Designing an antibody Fv against a PemK family protein

Our target is a protein of the PemK family, a group best known from bacterial toxin-antitoxin systems. The site we will look at is a long loop, the helical turn before it and a few neighboring strand residues. Every structure and effect here is predicted, and none comes from a binding measurement.

Here is the target: MSHQRGDVVWGPDPFKSSENPRPWLILNNDTHPFGDEQYMTVTLTTTPHDETVPIEDSDWVEGGMPRQSYASPWSVASPKHAALIRRQGRLDESFVQTVIDELETYLHSPADTR

And here is the starting Fv: VH: QVQLQESGPGLVKPSETLSLTCTVSGFPVSDKAWHWVRQAPGKGLEWLGVIYKSRKTEYNTPFTSRLTISVDTSKNQFSLKLSSVTAADTAVYYCARAERVSLEHWGQGTLVTVSS VL: EIVLTQSPDFQSVTPKEKVTITCRASQSVEDFFHWYQQKPDQSPKLLIKHVDELVSGIPSRFSGSGSGTDFTLTINSLEAEDAATYYCQQSIEKPWTFGQGTKLEIK

Computed backbone of the complex, before any changes:
């Protein structure tokens, strides 16, 4: 089964080969040109930064994480479906939109703000 | 101060449906995830399933065809139905609420005996 | 599914002694690992969540340690009220599973 927008899924960290998997938040909608084969994601972390987006307990619509977690809006990856291991839960749409909004601030030119 | 209380018949005949309700006080059942766990006499704990805030359910593999977990927000309750019971379903049934991924709040448990 | 194996199954212990209970998972559960206490005719009670986080109201004589596949519950100075059955539990994947239990009795 394909993963959905808002799903938190375990997968390898591309910067820490042979390390334990880490959680990734699925951001893409169903118009992705390689949907069901690849995803657009950001990582979750337990180490906050001023610009990380904290996850509140009420943001989980399914499942959850044992420790306080944060989305890192700049920590993007495009994992293939086959590399992802299992789904841990799902975050609500408003949380996902907040993460996307933060991600967009790192992509837009300072003179072209939305 | 969340409190959970199981209720339902203590005796169920074989082949019939076991039906239990967990009444939740001090917290809305519409939030968080709600679990059922059982314990056969003299045995260990067996996780049965969960209903999420999204209303999606997940069931332990042996129960996927027989188990239904549901929520009634108007009564602040969630419930369990287990069809086609046998003596092997005799157990104490617990309802529980997860915080994140641990079962921090439990009901007192109710014994259900399956016997003709 | 993930099997949790506790050791020992049963232990008869003297008050004030140190007790250790181990739990081995059949595959890594990371830190999705918890300990419960169940006294006779009572519901289970969460003692330690997330490997080593003591739940509020649980006495400090209880502690947890371990990682990945190997975990330990320690009671540093056993009290009479600690006579109970102890269960480990993983919540990394469904179905959530418990260990078979360790029964502690007071000698």
């Amino acid at each position: 089964m394909s993963h959905q927008r808002g799903d938190v899924v375990w997968g390898p960290d591309p910067f820490k080969s042979s390390e334990n998997p880490r959680p990734w938040l699925i951001l893409n909608n169903d118009t992705h040109p390689f949907g069901d084969e690849q995803y657009m994601t950001v990582t979750l972390t337990t180490t906050p930064h001023d610009e990380t987006v904290p996850i509140e307990d009420s943001d989980w619509v399914e499942g959850g994480m044992p420790r306080q977690s944060y989305a890192s809006p700049w920590s993007v990856a495009s994992p293939k479906h086959a590399a992802l291991i299992r789904r841990q839960g799902r975050l609500d749409e408003s949380f996902v939109q907040t993460v996307i909004d933060e991600l967009e601030t790192y992509l837009h030119s300072p003179a072209d703000t939305r | 101060q969340v409190q959970l209380q199981e209720s339902g018949p203590g005796l169920v005949k074989p082949s019939e449906t076991l039906s239990l309700t967990c009444t939740v006080s001090g917290f809305p059942v519409s939030d968080k995830a709600w679990h059922w766990v059982r314990q056969a006499p003299g045995k260990g704990l067996e996780w049965l399933g969960v209903i999420y805030k999204s209303r999606k359910t997940e069931y332990n593999t042996p129960f996927t065809s027989r188990l239904t977990i549901s929520v009634d927000t108007s009564k602040n309750q969630f419930s369990l139905k287990l069809s086609s019971v046998t003596a092997a379903d005799t157990a104490v049934y617990y309802c529980a609420r997860a915080e994140r991924v641990s079962l921090e709040h439990w009901g007192q448990g109710t014994l259900v005996t399956v016997s003709s | 599914e993930i099997v949790l194996t506790q050791s020992p199954d049963f232990q008869s212990v003297t008050p004030k002694e140190k007790v250790t209970i181990t739990c081995r998972a059949s595959q890594s559960v990371e830190d999705f690992f918890h300990w419960y206490q169940q006294k006779p005719d009572q519901s289970p009670k969460l003692l330690i969540k997330h490997v080593d986080e003591l739940v509020s109201g649980i006495p400090s004589r209880f502690s947890g340690s371990g990682s990945g596949t190997d975990f330990t519950l320690t009671i540093n100075s056993l009290e009479a009220e600690d006579a109970a059955t102890y269960y480990c539990q993983q919540s990394i994947e469904k179905p959530w599973t418990f260990g078979q239990g360790t029964k502690l009795e007071i000698k």

H: and L: mark the antibody's heavy and light chains, and residues without a prefix belong to the target. Numbering is sequential along each chain.

At the start, the heavy chain reaches Asp57, Val61 and Glu62, the light chain covers Trp10, Arg67 and Arg86, and both meet at Pro66. Each design is made from, and compared with, the best so far, which we call the incumbent.

We begin in CDR-H3 with H:R100N, which leaves predicted binding about the same. The arginine forms a salt bridge with Asp57, rests against Met65 and hydrogen-bonds to Gln68. With asparagine, the antibody sits differently, and this residue hydrogen-bonds to His49 and the Asp50 backbone. The tie is therefore between two poses and does not make the side chains interchangeable. We keep the starting design.

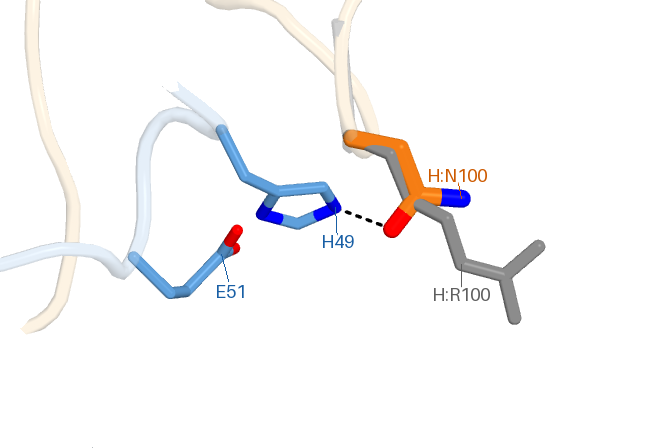
H:R100N near His49 and Glu51, with the old binder laid onto the new pose, the old side chain gray, the new one orange and target residues blue. Only one of the repeated predictions is pictured each time, with dashes for its possible hydrogen bonds; some don't hold up in repeat predictions, and the text doesn't count them.

H:S54I/H:R100L is strongly disfavored by the calculation. In CDR-H2, H:Ser54 hydrogen-bonds to the Val61 backbone and to Glu62, while H:Arg100 pairs with Asp57. The variant finds no reliable pose. Hydrocarbon side chains cannot supply hydrogen bonds or charge, a plausible cause, but we cannot apportion the blame.

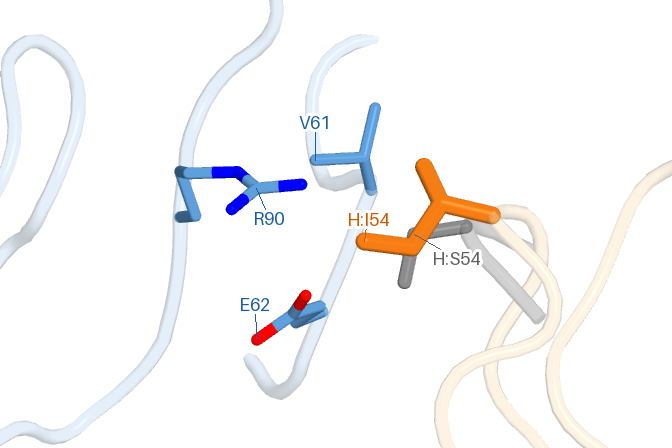
H:S54I with Val61, Glu62 and Arg90, the variant laid onto the earlier design's pose.

Over in CDR-L1, L:E30W is predicted to weaken binding. The glutamate has no lasting contact to lose, yet with tryptophan the antibody's placement becomes uncertain. Perhaps the indole is too bulky here, although the contacts cannot tell us.

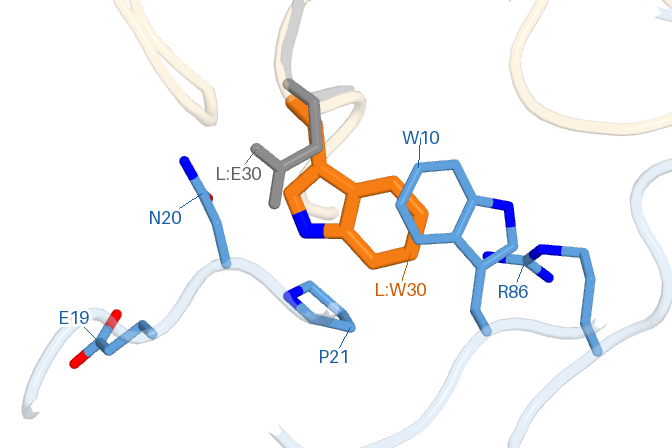
L:E30W with Trp10, Glu19, Asn20, Pro21 and Arg86.

With L:E30L/L:E93I, the modelled interaction gets much stronger. L:Leu30 now lies against Trp10, and in CDR-L3, L:Ile93 packs against Arg86, which the glutamate only grazed. Elsewhere, L:Asp52 gains a salt bridge to Arg67, L:Ile92 trades packing for a backbone hydrogen bond to Arg86, and H:Arg100 shifts its packing from Met65 to Gln68. An indole ring and an arginine's carbon stem both offer nonpolar surface, which probably suits aliphatic partners. The credit belongs to the pair, and this becomes the incumbent.

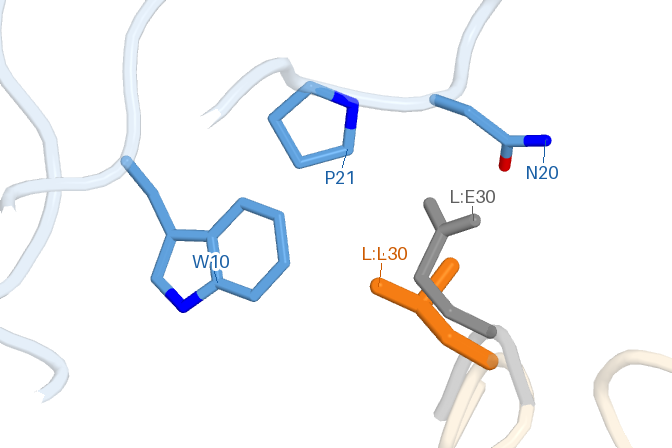
L:E30L with Trp10, Asn20 and Pro21.

Next, H:V101W/L:D31E is predicted to impair binding severely. H:Val101 fits against Gly64, Met65 and Pro66, while L:Asp31 touches Pro66 and pairs with Arg67. No dependable pose emerges afterward. Both replacements are larger and may crowd the loop, but either could be responsible.

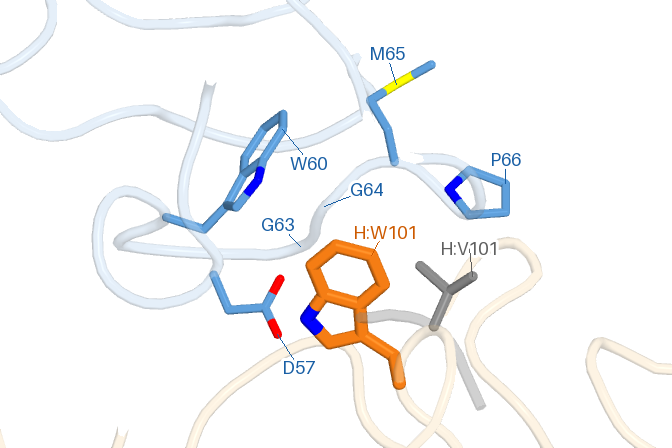
H:V101W with Asp57, Trp60 and the loop from Gly63 to Pro66.

In CDR-H2, H:K56T makes little difference to the calculation. Lysine forms a salt bridge with Glu62 but sits near the positive Arg87. Threonine keeps the packing against Glu62 and hydrogen-bonds to it, so losing an attraction and a repulsion may roughly cancel. H:Tyr52 also gains contact with Gly63, and L:Glu53 loses its bridge to Arg67. The incumbent stays.

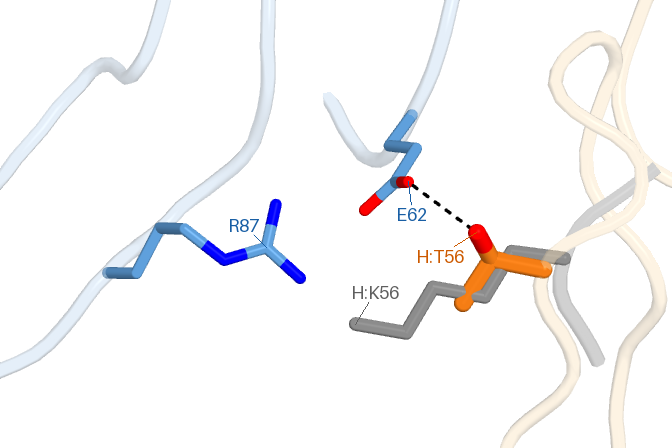
H:K56T with Glu62 and Arg87.

The calculation strongly disfavors H:V101T. Threonine is about the size of valine, with a hydroxyl in place of one methyl, yet the fit against Gly64, Met65 and Pro66 gives way to an unresolved pose. We can infer that this spot prefers a nonpolar surface.

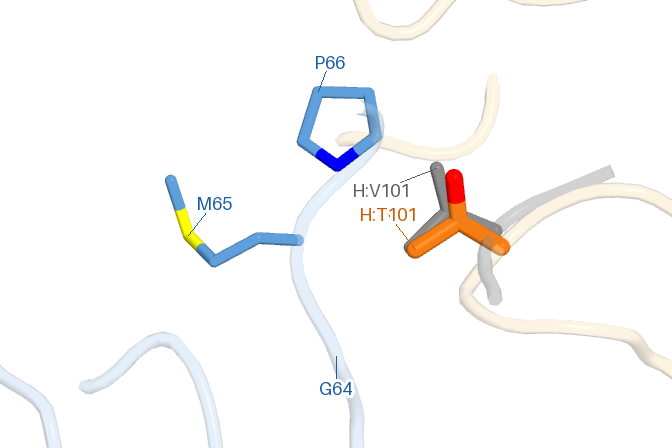
H:V101T with Gly64, Met65 and Pro66.

With H:D31K, in CDR-H1, the modelled interaction gets much weaker. The aspartate only brushes Ser58, and the lysine makes no consistent contact. H:Ser54 loses its packing against Val61 and Glu62, while H:Arg100 regains Met65. The charge reversal may act indirectly, since this residue's own contacts do not explain so large a change.

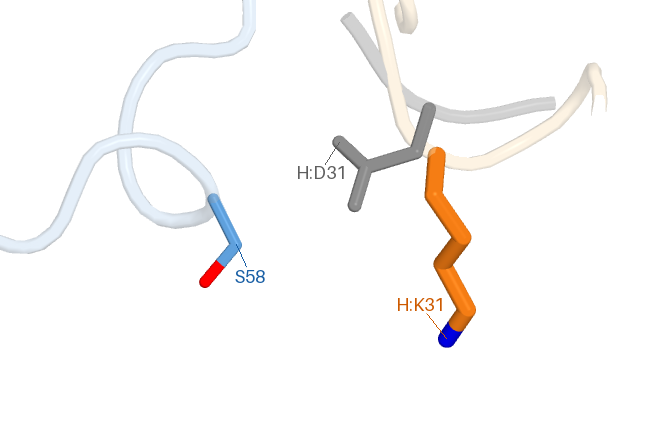
H:D31K with Ser58.

H:Y52D/H:K56E is predicted to weaken binding greatly. H:Asp52 still touches Glu62, as the tyrosine did, but H:Glu56 gives up the lysine's contacts. H:Ser54 loses packing and a backbone hydrogen bond with Val61, and H:Lys32 loses its bridge to Asp57. New links from H:Ser54 to Arg90 and L:Lys94 to Glu62 apparently do not compensate. Two more carboxylates beside Glu62 probably repel it.

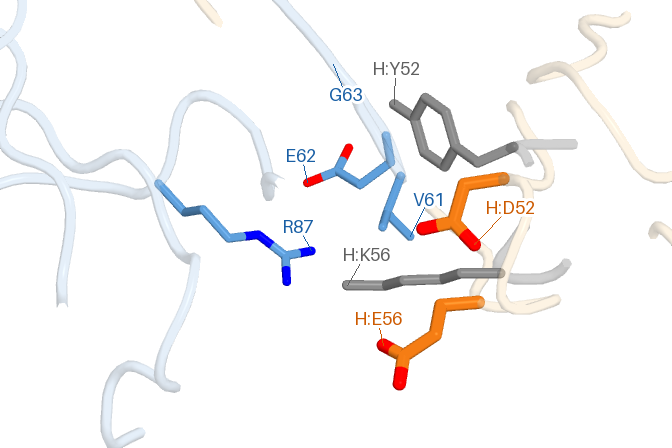
H:Y52D/H:K56E with Val61, Glu62, Gly63 and Arg87.

H:K56Y is disfavored by the calculation. Tyrosine rests against Glu62 without the lysine's salt bridge, and the changes elsewhere match those seen with threonine. Threonine, however, offered Glu62 a hydrogen bond, which suggests that a polar partner serves better than a bulky ring.

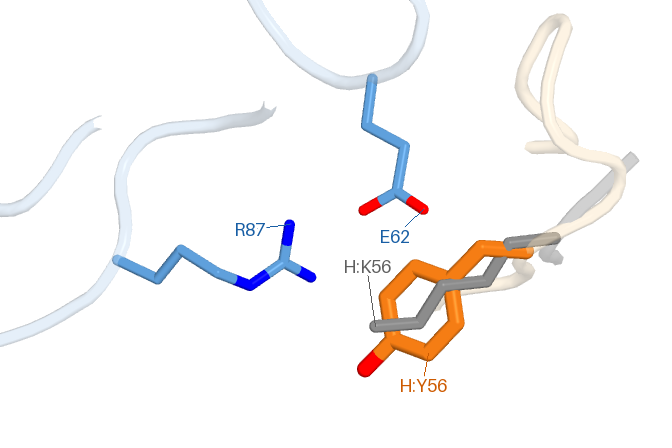
H:K56Y with Glu62 and Arg87.

Back in CDR-H3, H:R100S is predicted to impair binding sharply. The arginine's bridge to Asp57 and its contacts with Gln68 give way to no settled pose. Serine is presumably too short to replace them. Asparagine is short too, but its earlier tie came with a different pose.

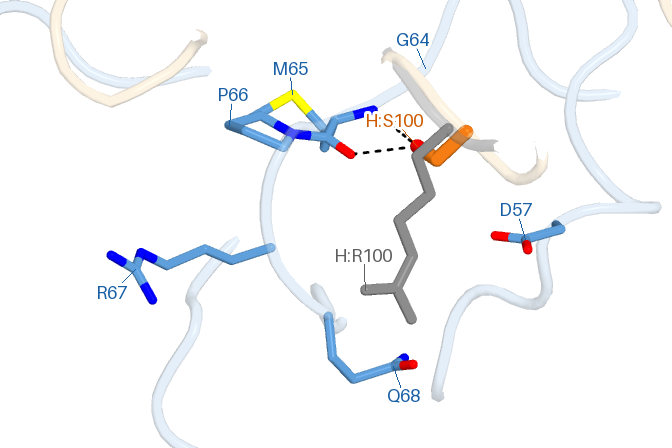
H:R100S with Asp57 and the loop from Gly64 to Gln68.

L:D31Q makes the modelled interaction much weaker. This CDR-L1 residue still lies against Pro66, but its salt bridge to Arg67 becomes a hydrogen bond, while H:Arg100 picks up Met65. With so little else changing, the negative charge appears to be what matters.

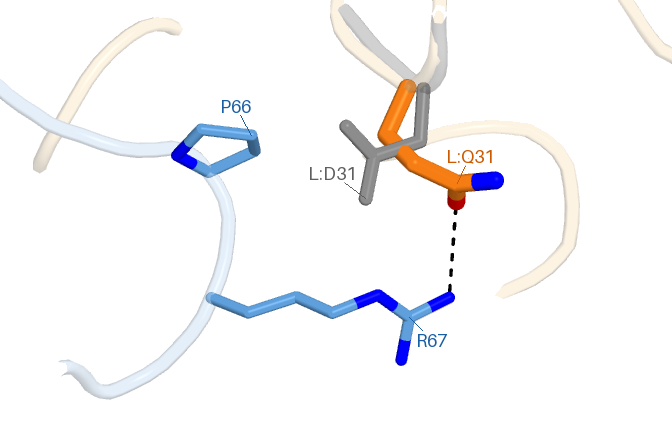
L:D31Q with Pro66 and Arg67.

In CDR-L3, L:I92A leaves predicted binding essentially unchanged. Isoleucine hydrogen-bonds to Arg86 through its backbone, whereas alanine only skims Arg86 and Gln88. The larger side chain seems to contribute little, but with no gain we keep the incumbent.

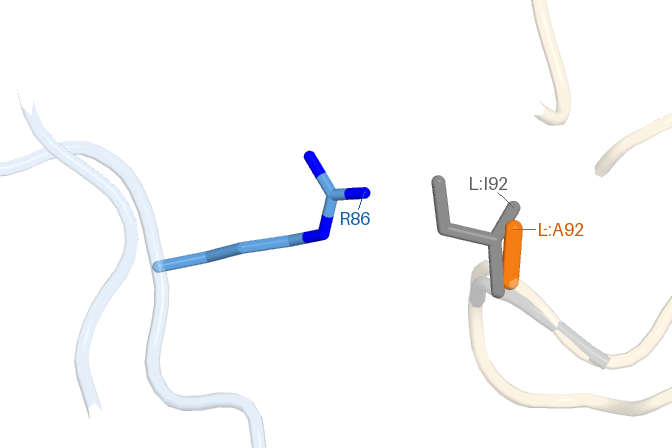
L:I92A with Arg86.

L:H50Y, in CDR-L2, is predicted to strengthen binding and becomes the incumbent. Histidine packs against Pro66 and makes hydrogen bonds with Pro66 and Arg67. Tyrosine retains only the packing, while H:Arg100 stops packing against Gln68 and H:Val101 against Met65. Aromatic rings often sit well against proline, and the larger ring may do so better, but the contacts alone do not explain the gain.

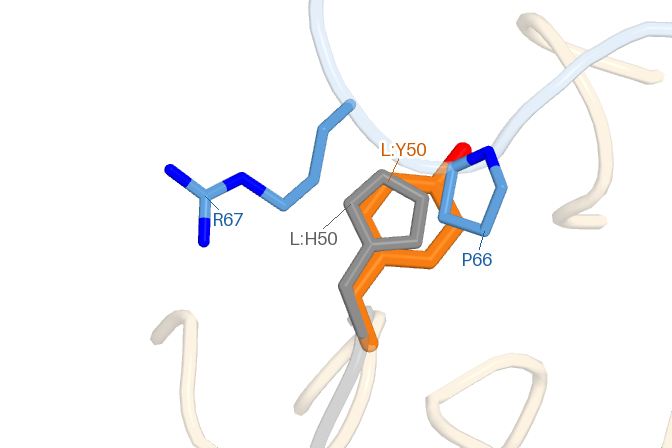
L:H50Y with Pro66 and Arg67.

L:K94P is favored by the calculation, and we carry it forward. Neither residue makes steady contact with the target, although nearby L:Ile92 gains a backbone hydrogen bond to Gln88. Proline restricts the backbone and may hold CDR-L3 in a useful shape.

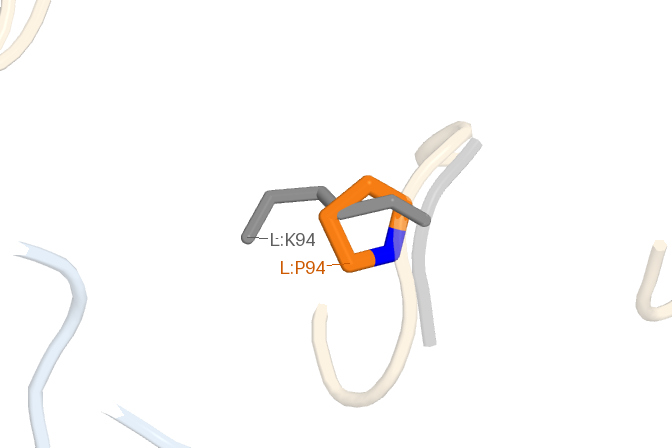
L:K94P, with no target residue close enough to be drawn.

With L:D52W, the modelled interaction stays about level. A salt bridge from CDR-L2 to Arg67 is exchanged for packing against the same residue. An indole can lie favorably against arginine, which may offset the lost charge. The incumbent keeps its aspartate.

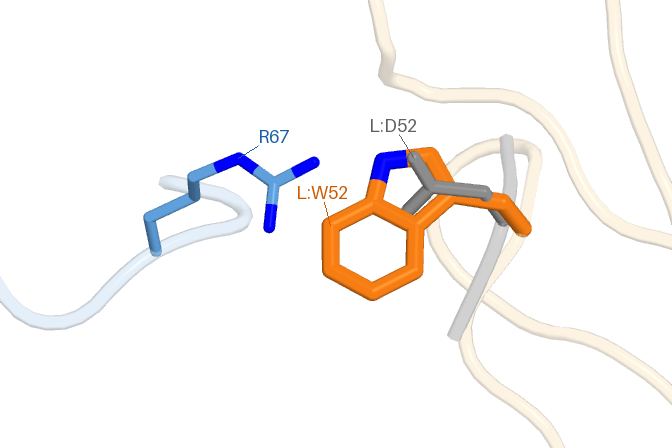
L:D52W with Arg67.

The best design overall thus carries L:E30L/L:H50Y/L:E93I/L:K94P, with the heavy chain unchanged. It is predicted to bind much more strongly than the start, and its interface is modelled with confidence.

Here is its sequence: VH: QVQLQESGPGLVKPSETLSLTCTVSGFPVSDKAWHWVRQAPGKGLEWLGVIYKSRKTEYNTPFTSRLTISVDTSKNQFSLKLSSVTAADTAVYYCARAERVSLEHWGQGTLVTVSS VL: EIVLTQSPDFQSVTPKEKVTITCRASQSVLDFFHWYQQKPDQSPKLLIKYVDELVSGIPSRFSGSGSGTDFTLTINSLEAEDAATYYCQQSIIPPWTFGQGTKLEIK

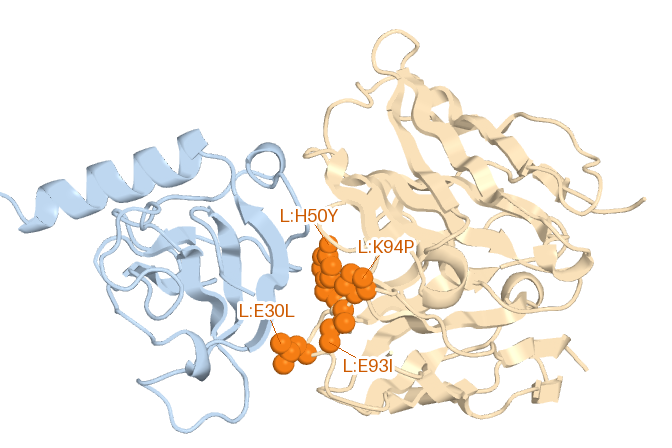
The whole final complex, with the target pale blue, the binder pale orange and side chains that differ from the start as orange spheres.

So what does this target want? At the center, the predictions favor a small nonpolar H:Val101 against Gly64 and Pro66, with the aromatic L:Phe32 and L:Tyr50 also around that proline. On either side they favor complementary charge, with H:Arg100 facing Asp57 and L:Asp31 facing Arg67. Along Val61 and Glu62, they favor keeping the backbone pairing and polar side chains of CDR-H2. Toward the strands, they favor aliphatic L:Leu30 and L:Ile93, introduced together, against Trp10 and Arg86, with L:Pro94 alongside.

There is some freedom for threonine at H:56, tryptophan at L:52 and alanine at L:92. The calculations argue against serine at H:100, threonine at H:101, lysine at H:31, tyrosine at H:56, tryptophan at L:30, removing the charge at L:31, and placing a pair of acids beside Glu62.